Researcher: The target is UPF0235 protein DES72_00360, from Pseudomonadota.

Target sequence: MSSLCLRPGRVKQPLWDNVWYRWIERDLELKLRVIPRSGRTEYGPVRGARLVVRVSGAPVDGKANAGLLKFLATSFACSRGSVTLVSGERSREKLVRIASPVVIPPVLRRGLKHLGG

Starting minibinder: SPREEARRAQDRVRDLLERGELSDETQDRIGRAFERRVREHPEGYDDGELDEEFARLVAREFLRALAAQ

Folding the sequences together gives this model.
Amino acid sequence: MSSLCLRPGRVKQPLWDNVWYRWIERDLELKLRVIPRSGRTEYGPVRGARLVVRVSGAPVDGKANAGLLKFLATSFACSRGSVTLVSGERSREKLVRIASPVVIPPVLRRGLKHLGG
Amino acid sequence: SPREEARRAQDRVRDLLERGELSDETQDRIGRAFERRVREHPEGYDDGELDEEFARLVAREFLRALAAQ
């Protein structure tokens, strides 16, 4: 267990290992856990340090990845090209990046803190 | 140009989001309008060549939503 030096009056930011999202300047990164072969693509709960996303296809299929990225882009109201798969192309554990989002989907809004607030 | 106007509108909304000043209602209006556009024109959404139409949609809905806020 490492020692932490905390300054009075400042909130300690969570470590990336312990959170399902982070802001990198204006970009948003999400750690996902994909549950395949669902009836429809939809957000699930946060479990551990990952946001569950249910998808209708197999998690290692290129069509399933494209569908996931399109789902994310649509829900964040951004262009398809604004969402990229950073890692996990053939894994249920994926890292995605959303370039400069302008809205937060309502289902995520409570758990996802924007930069200024 | 319409693209520049769209970008300025997006920057304004992004600034409000960053400051925690973008209301849930405004975000919902933008999201619903965008989802409707994608549903009505799904082929254009998968093609990067429609980014200009996309930018105009976004700018219009952003400005409409901000005016109501």

Modeller: Every structure and binding outcome here is a computed prediction, not a measurement.

Researcher: The first step edits the binder's second helix with Phe34Ile. What happens?

Modeller: It gives a much poorer predicted binder. Phe34 rests against the target's Thr74, Ala77 and Cys78, and with isoleucine the binder has no reliable placement. The shorter, branched side chain probably cannot cover that patch as a flat ring does. The start remains the working design.

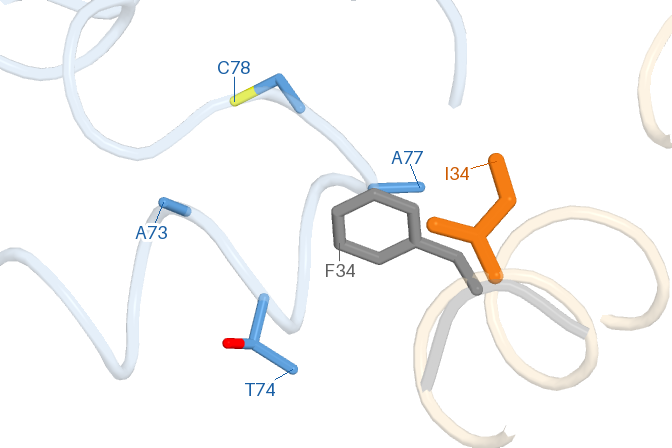
Phe34Ile near the target's Thr74, Ala77 and Cys78, with the old side chain gray, the new one orange and target residues blue. Each close-up shows one of several predicted models, with close polar atoms joined by dashes; the discussion ignores those that don't recur across predictions.

Researcher: What about Leu17Val in the first helix, with Ile30Trp in the second?

Modeller: Predicted binding is far poorer, so neither is kept. Leu17 lies against the target's Val102, Ile104 and His114, and Ile30 against its Val103. The variant docks in no dependable way. Valine may leave a gap or tryptophan may crowd this largely nonpolar surface, but the pair cannot tell us which.

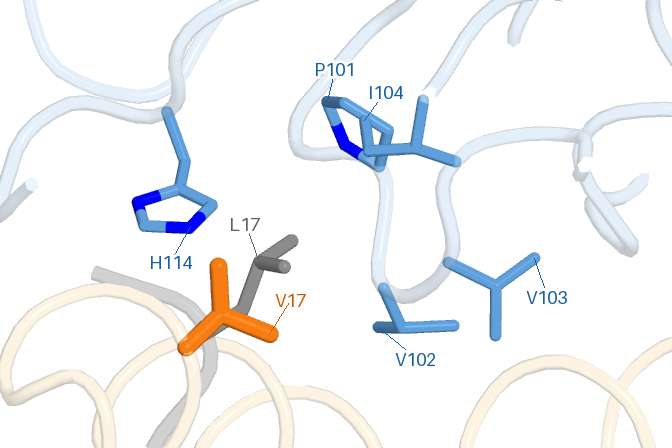
Leu17Val beside the target's Val102, Ile104 and His114.

Researcher: And Phe62Leu, in the third helix?

Modeller: That is a poorer predicted binder and is dropped. Neither side chain touches the target steadily. Elsewhere, the binder's Asp46 gains a salt bridge to the target's Arg80, while contacts with the target's Leu115, Val103 and Ser79 weaken. Perhaps the ring supports the binder's own fold, though the contacts don't establish that.

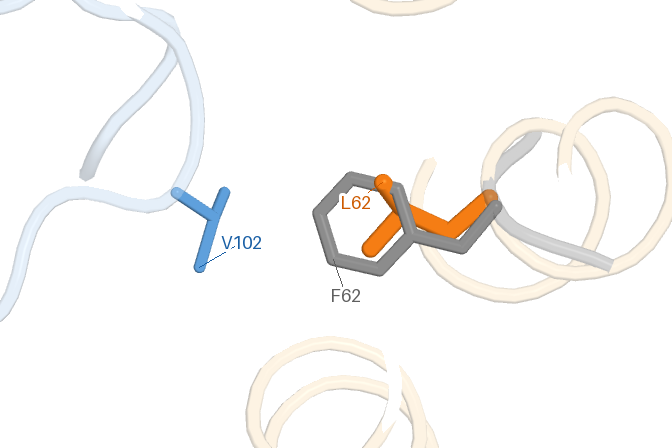
Phe62Leu with the target's Val102.

Researcher: Back in the second helix, how does Gln27Asp fare?

Modeller: It makes a far poorer predicted binder, and Gln27 stays. Glutamine sits against the target's Val103 and Arg109, hydrogen bonding to Arg109 and the backbone of Ile104. With aspartate, the placement becomes uncertain. A negative charge might seem to suit the arginine, but aspartate is shorter and lacks the amide hydrogen bond donor, which probably matters more.

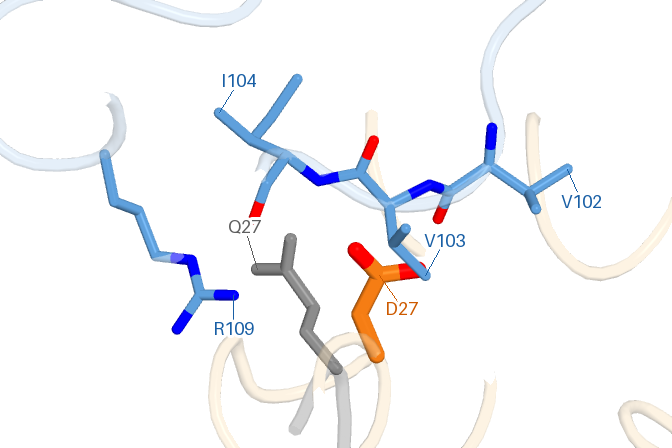
Gln27Asp near the target's Val103, Ile104 and Arg109.

Researcher: Next come Arg14Lys, Asp28Glu, Pro42Ser and Phe54Met together.

Modeller: The result is a much poorer predicted binder, and all are discarded. Arg14 hydrogen bonds to the target's Ser100 backbone and lies against Arg26 despite their like charges. Asp28 pairs with the target's Arg109, Phe54 touches its Cys78 and Ser79, and Pro42, in a loop, has no steady partner. No trustworthy arrangement emerges afterward, and no single edit can be blamed.

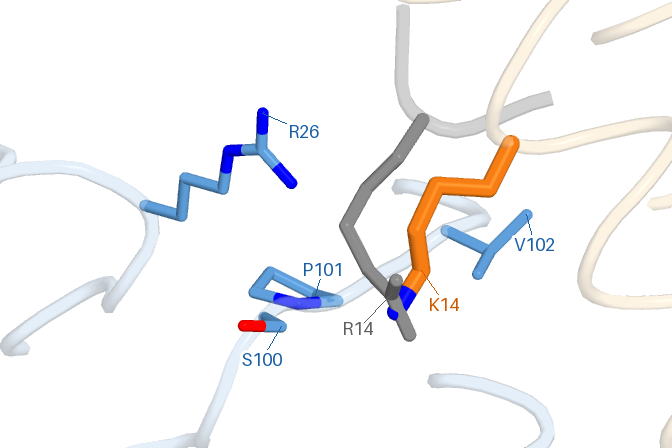
Arg14Lys with the target's Arg26, Ser100 and Val102.

Researcher: What does Phe34Lys do?

Modeller: Predicted binding is much poorer, so the working design keeps phenylalanine. The ring's fit against the target's Thr74, Ala77 and Cys78 gives way to an unresolved placement. Lysine is long but flexible and charged, a likely mismatch for this uncharged patch.

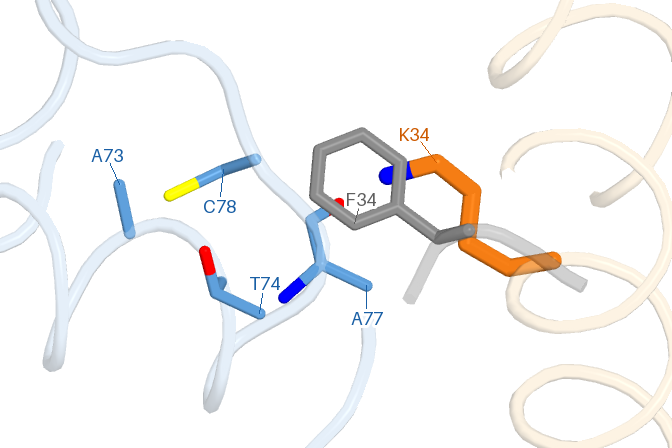
Phe34Lys facing the target's Thr74, Ala77 and Cys78.

Researcher: How about Arg19Thr, in the first helix?

Modeller: This is a better predicted binder and becomes the working design. Arg19 only grazes the target's Gly116, and threonine makes no lasting contact. The binder's Leu17 trades packing on the target's His114 for Trp23 and Pro101. Its Asp11 meets the target's Arg26, while Glu18 loses its salt bridge there and its contact with Leu115. Removing a positive charge may help against an arginine-rich target, but the contacts give no clear cause.

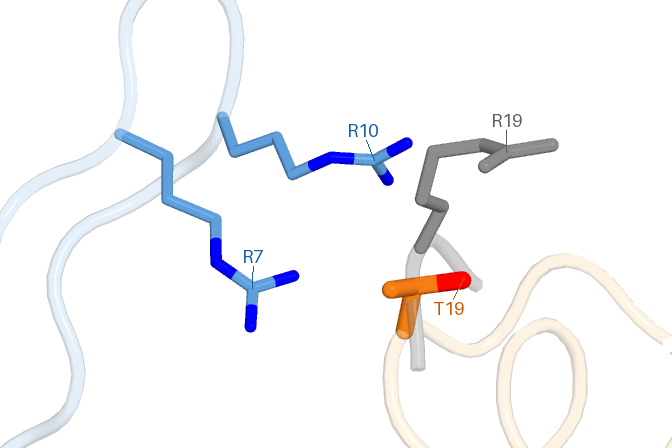
Arg19Thr with the target's Arg7 and Arg10.

Researcher: Then Arg8Glu in the first helix, with Leu50Phe in a loop?

Modeller: Together they make a better predicted binder, and both carry forward. Position 8 has no steady target contact either way, whereas Phe50 reaches the target's Ser79, which leucine did not. The binder's Gln10 and Arg14 settle against the target's Val102, and Glu18 regains its salt bridge to Arg26, although some packing on Arg26 and Trp23 goes. The larger ring, the charge reversal or both could be responsible.

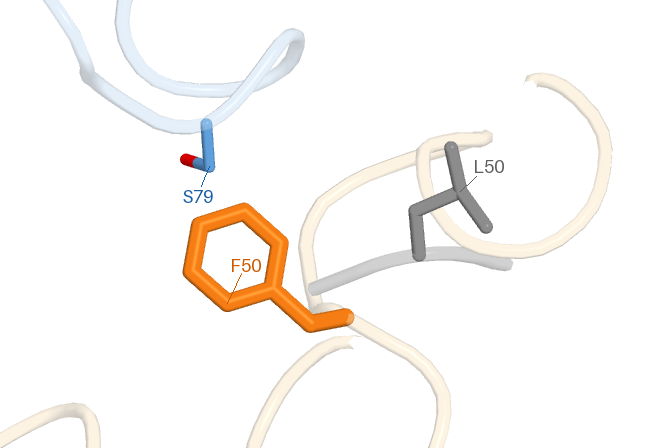
Leu50Phe beside the target's Ser79.

Researcher: What follows from Leu22Phe, Gln27Asp, Asp28Glu and Asp47Trp?

Modeller: A far poorer predicted binder, with no convincing docking, so none is retained. In the binder's loops, Leu22 only brushes the target's Val102 and Asp47 has no regular partner. Asp28 pairs with the target's Arg109, and Gln27 bonds to its Ile104 backbone. Gln27Asp was very damaging alone and could suffice here, which leaves the others unjudged.

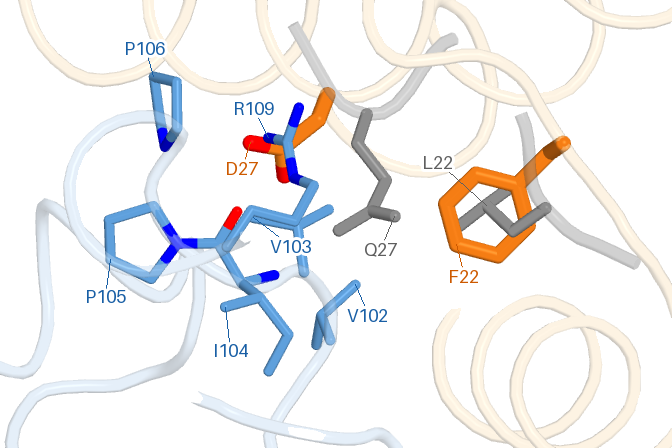
Gln27Asp and Leu22Phe near the target's Val102, Val103, Ile104 and Arg109.

Researcher: Now take Gln10Met, Val13Thr and Asp15Glu in the first helix, plus Glu61Asp in the third.

Modeller: The set yields a better predicted binder, and it is the new working design. Met10 touches the target's Cys78, where glutamine touched Val102. Thr13, shaped much like valine, stays against the target's Val102. Glu15 lacks aspartate's salt bridge to the target's Arg26, and position 61 still has no steady contact. The binder's Asp46 also gains a salt bridge to the target's Arg80. Nonpolar methionine plausibly suits cysteine, but its contribution is not isolated.

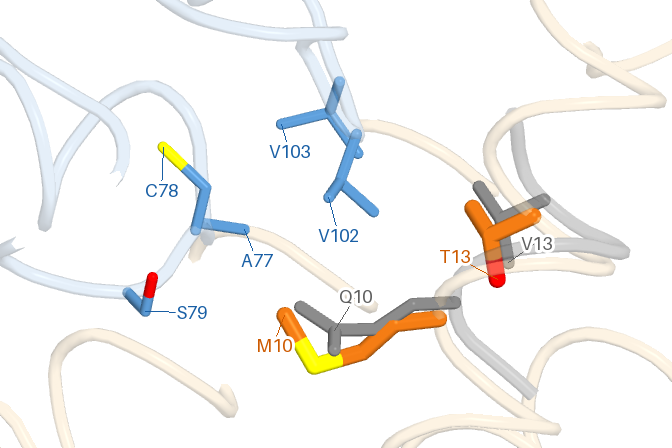
Gln10Met and Val13Thr near the target's Cys78 and Val102.

Researcher: What about Arg14Lys, Glu18Asp, Leu22Trp and Asp46Gly?

Modeller: They give a poorer predicted binder and are set aside. Lys14 keeps the bond to the target's Ser100 backbone but loses arginine's packing on Ser100 and Val102. Asp18 still pairs with the target's Arg26, and Trp22 merely skims its Val102. Gly46 cannot form aspartate's salt bridges to the target's Lys70 and Arg80. The binder shifts, pulling Met10 off the target's Cys78 and Thr13 off its Val102. That lost packing may explain the decline.

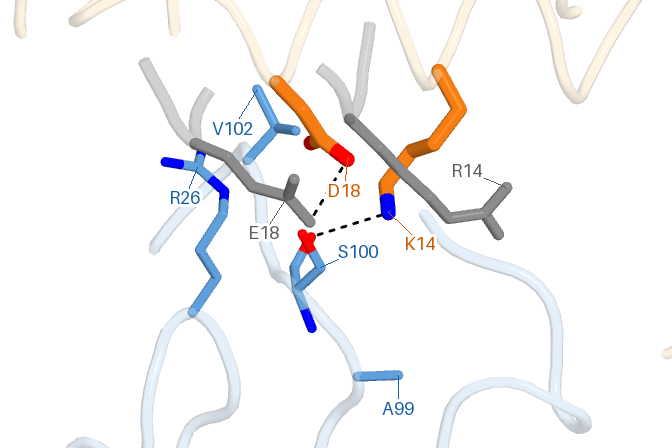
Glu18Asp and Arg14Lys with the target's Arg26, Ser100 and Val102.

Researcher: How does Phe34Tyr compare?

Modeller: It is about as good a predicted binder, so Phe34 stays. Tyrosine preserves the packing on the target's Thr74 and Ala77, and adds packing and a backbone hydrogen bond at Cys78. Meanwhile the binder's Tyr45 loses its own bond to that backbone, and Asp46 loses its salt bridge to the target's Lys70. These may cancel out. Set beside isoleucine and lysine, tyrosine suggests that the aromatic ring is what counts.

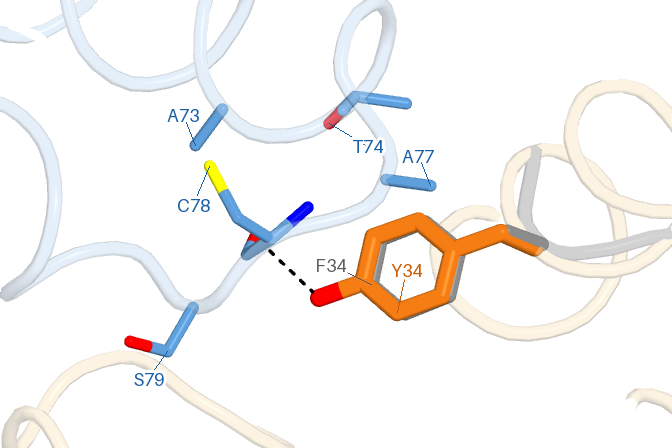
Phe34Tyr against the target's Thr74, Ala77 and Cys78.

Researcher: And Arg14Glu, Gly20Gln, Asp24Trp and Phe50Leu?

Modeller: That combination is a much poorer predicted binder and goes no further. Glu14 loses arginine's hold on the target's Ser100 and Val102, and Leu50 no longer reaches its Ser79. Gln20 drops glycine's faint touch on the target's His114, while Trp24 lies against Arg109 as aspartate did. The binder moves, and Met10 and Thr13 again lose their packing. Positions 14 and 50 are plausible causes, though neither is tested alone.

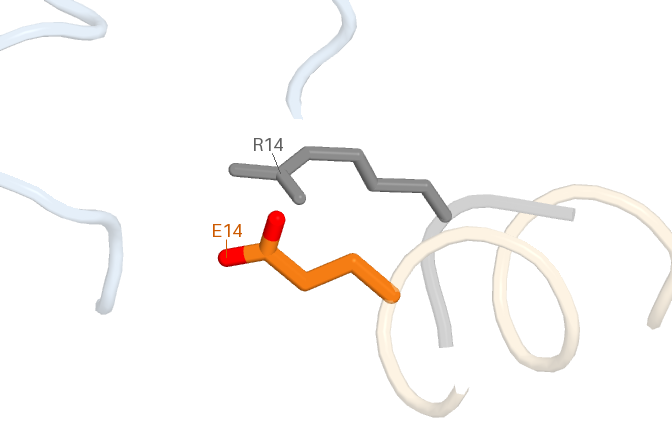
Arg14Glu, with no target residue near enough to be drawn.

Researcher: What happens with Glu18Val and Asp46Ala?

Modeller: Predicted binding is essentially unchanged, and the working design stands. Glu18's salt bridge to the target's Arg26 and Asp46's to its Lys70 and Arg80 give way to glancing contacts. However, the binder's Glu15 takes over at Arg26, and Leu17 gains the target's Pro101. The original bridges appear dispensable, perhaps because neighbours compensate or because exposed charge pairs add little in water.

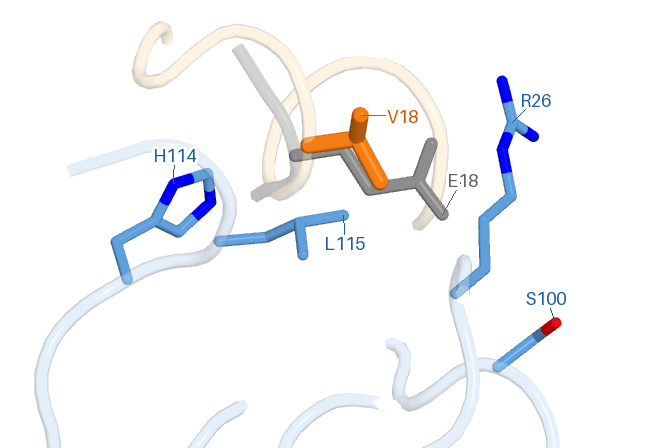
Glu18Val near the target's Arg26 and His114.

Researcher: What about Asp24Leu in the second helix, with Tyr45Lys in a loop?

Modeller: The pair produces a far poorer predicted binder and is not adopted. Leu24 still touches the target's Arg109. Tyr45 nestles among the target's Lys70, Ser79 and Arg80 and bonds to the Cys78 backbone, whereas lysine manages only a hydrogen bond to Thr74. The binder's Asp46 also lets go of Arg80. Swapping a ring for a positive charge among positive residues is the likelier cause, but losing Asp24's charge may contribute.

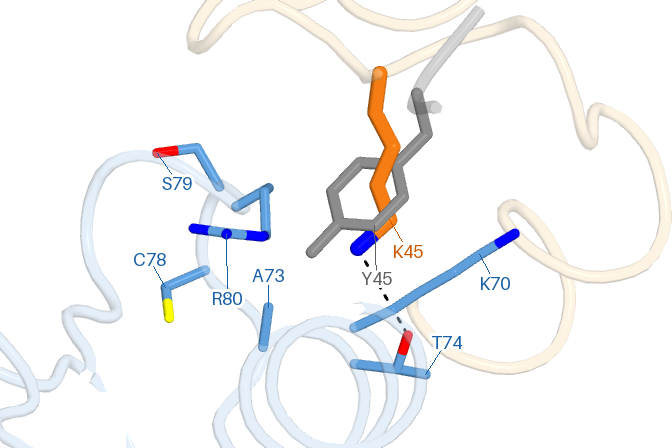
Tyr45Lys among the target's Lys70, Thr74, Ser79 and Arg80.

Researcher: And Glu18Tyr?

Modeller: It is neither a better nor a poorer predicted binder, so Glu18 remains. Tyrosine gives up the salt bridge but lies against the target's Arg26 and Leu115, with a hydrogen bond between its backbone and Gly116's. Again the binder's Glu15 pairs with Arg26 and Leu17 reaches Pro101, while Asp46 releases the target's Arg80. Position 18 seems accommodating.

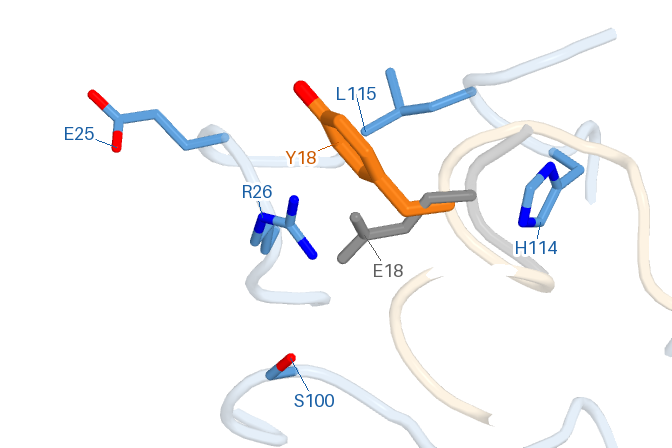
Glu18Tyr beside the target's Arg26 and Leu115.

Researcher: Which design is best overall?

Modeller: The one carrying Arg8Glu, Gln10Met, Val13Thr, Asp15Glu, Arg19Thr, Leu50Phe and Glu61Asp. It is a far better predicted binder than the start, with a confidently modelled interface.

Final sequence: SPREEAREAMDRTRELLETGELSDETQDRIGRAFERRVREHPEGYDDGEFDEEFARLVARDFLRALAAQ

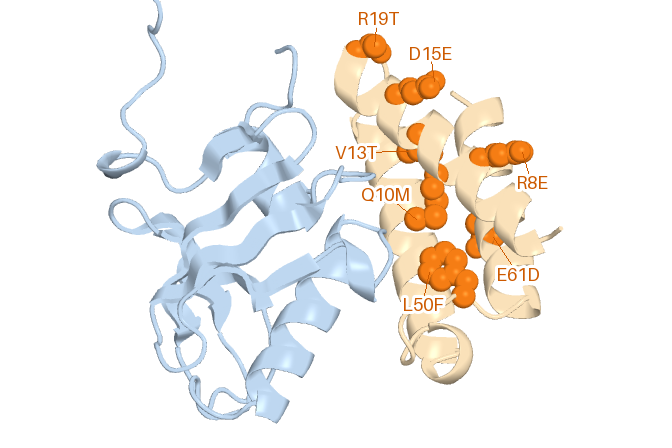
The final complex, with the target pale blue, the binder pale orange and side chains that differ from the start as orange spheres.

Researcher: So what does this target want from a binder?

Modeller: The predictions most clearly favor an aromatic ring at binder position 34, over the target's Thr74 and Ala77, and glutamine at 27, reaching its Ile104 backbone. On weaker evidence from combined edits, they favor Tyr45, Phe50 and Met10 around the target's Cys78 to Arg80, Leu17 and Ile30 against its Val103 and Ile104 stretch, and Arg14 at its Ser100 backbone.

Acidic side chains complement the target's Arg26, Lys70, Arg80 and Arg109, although those at binder positions 18 and 46 look replaceable. Away from direct contact, threonine is favored over arginine at 19, and phenylalanine over leucine at 62. The predictions argue against isoleucine or lysine at 34, aspartate at 27 and, less certainly, lysine at 45 or replacing Arg14.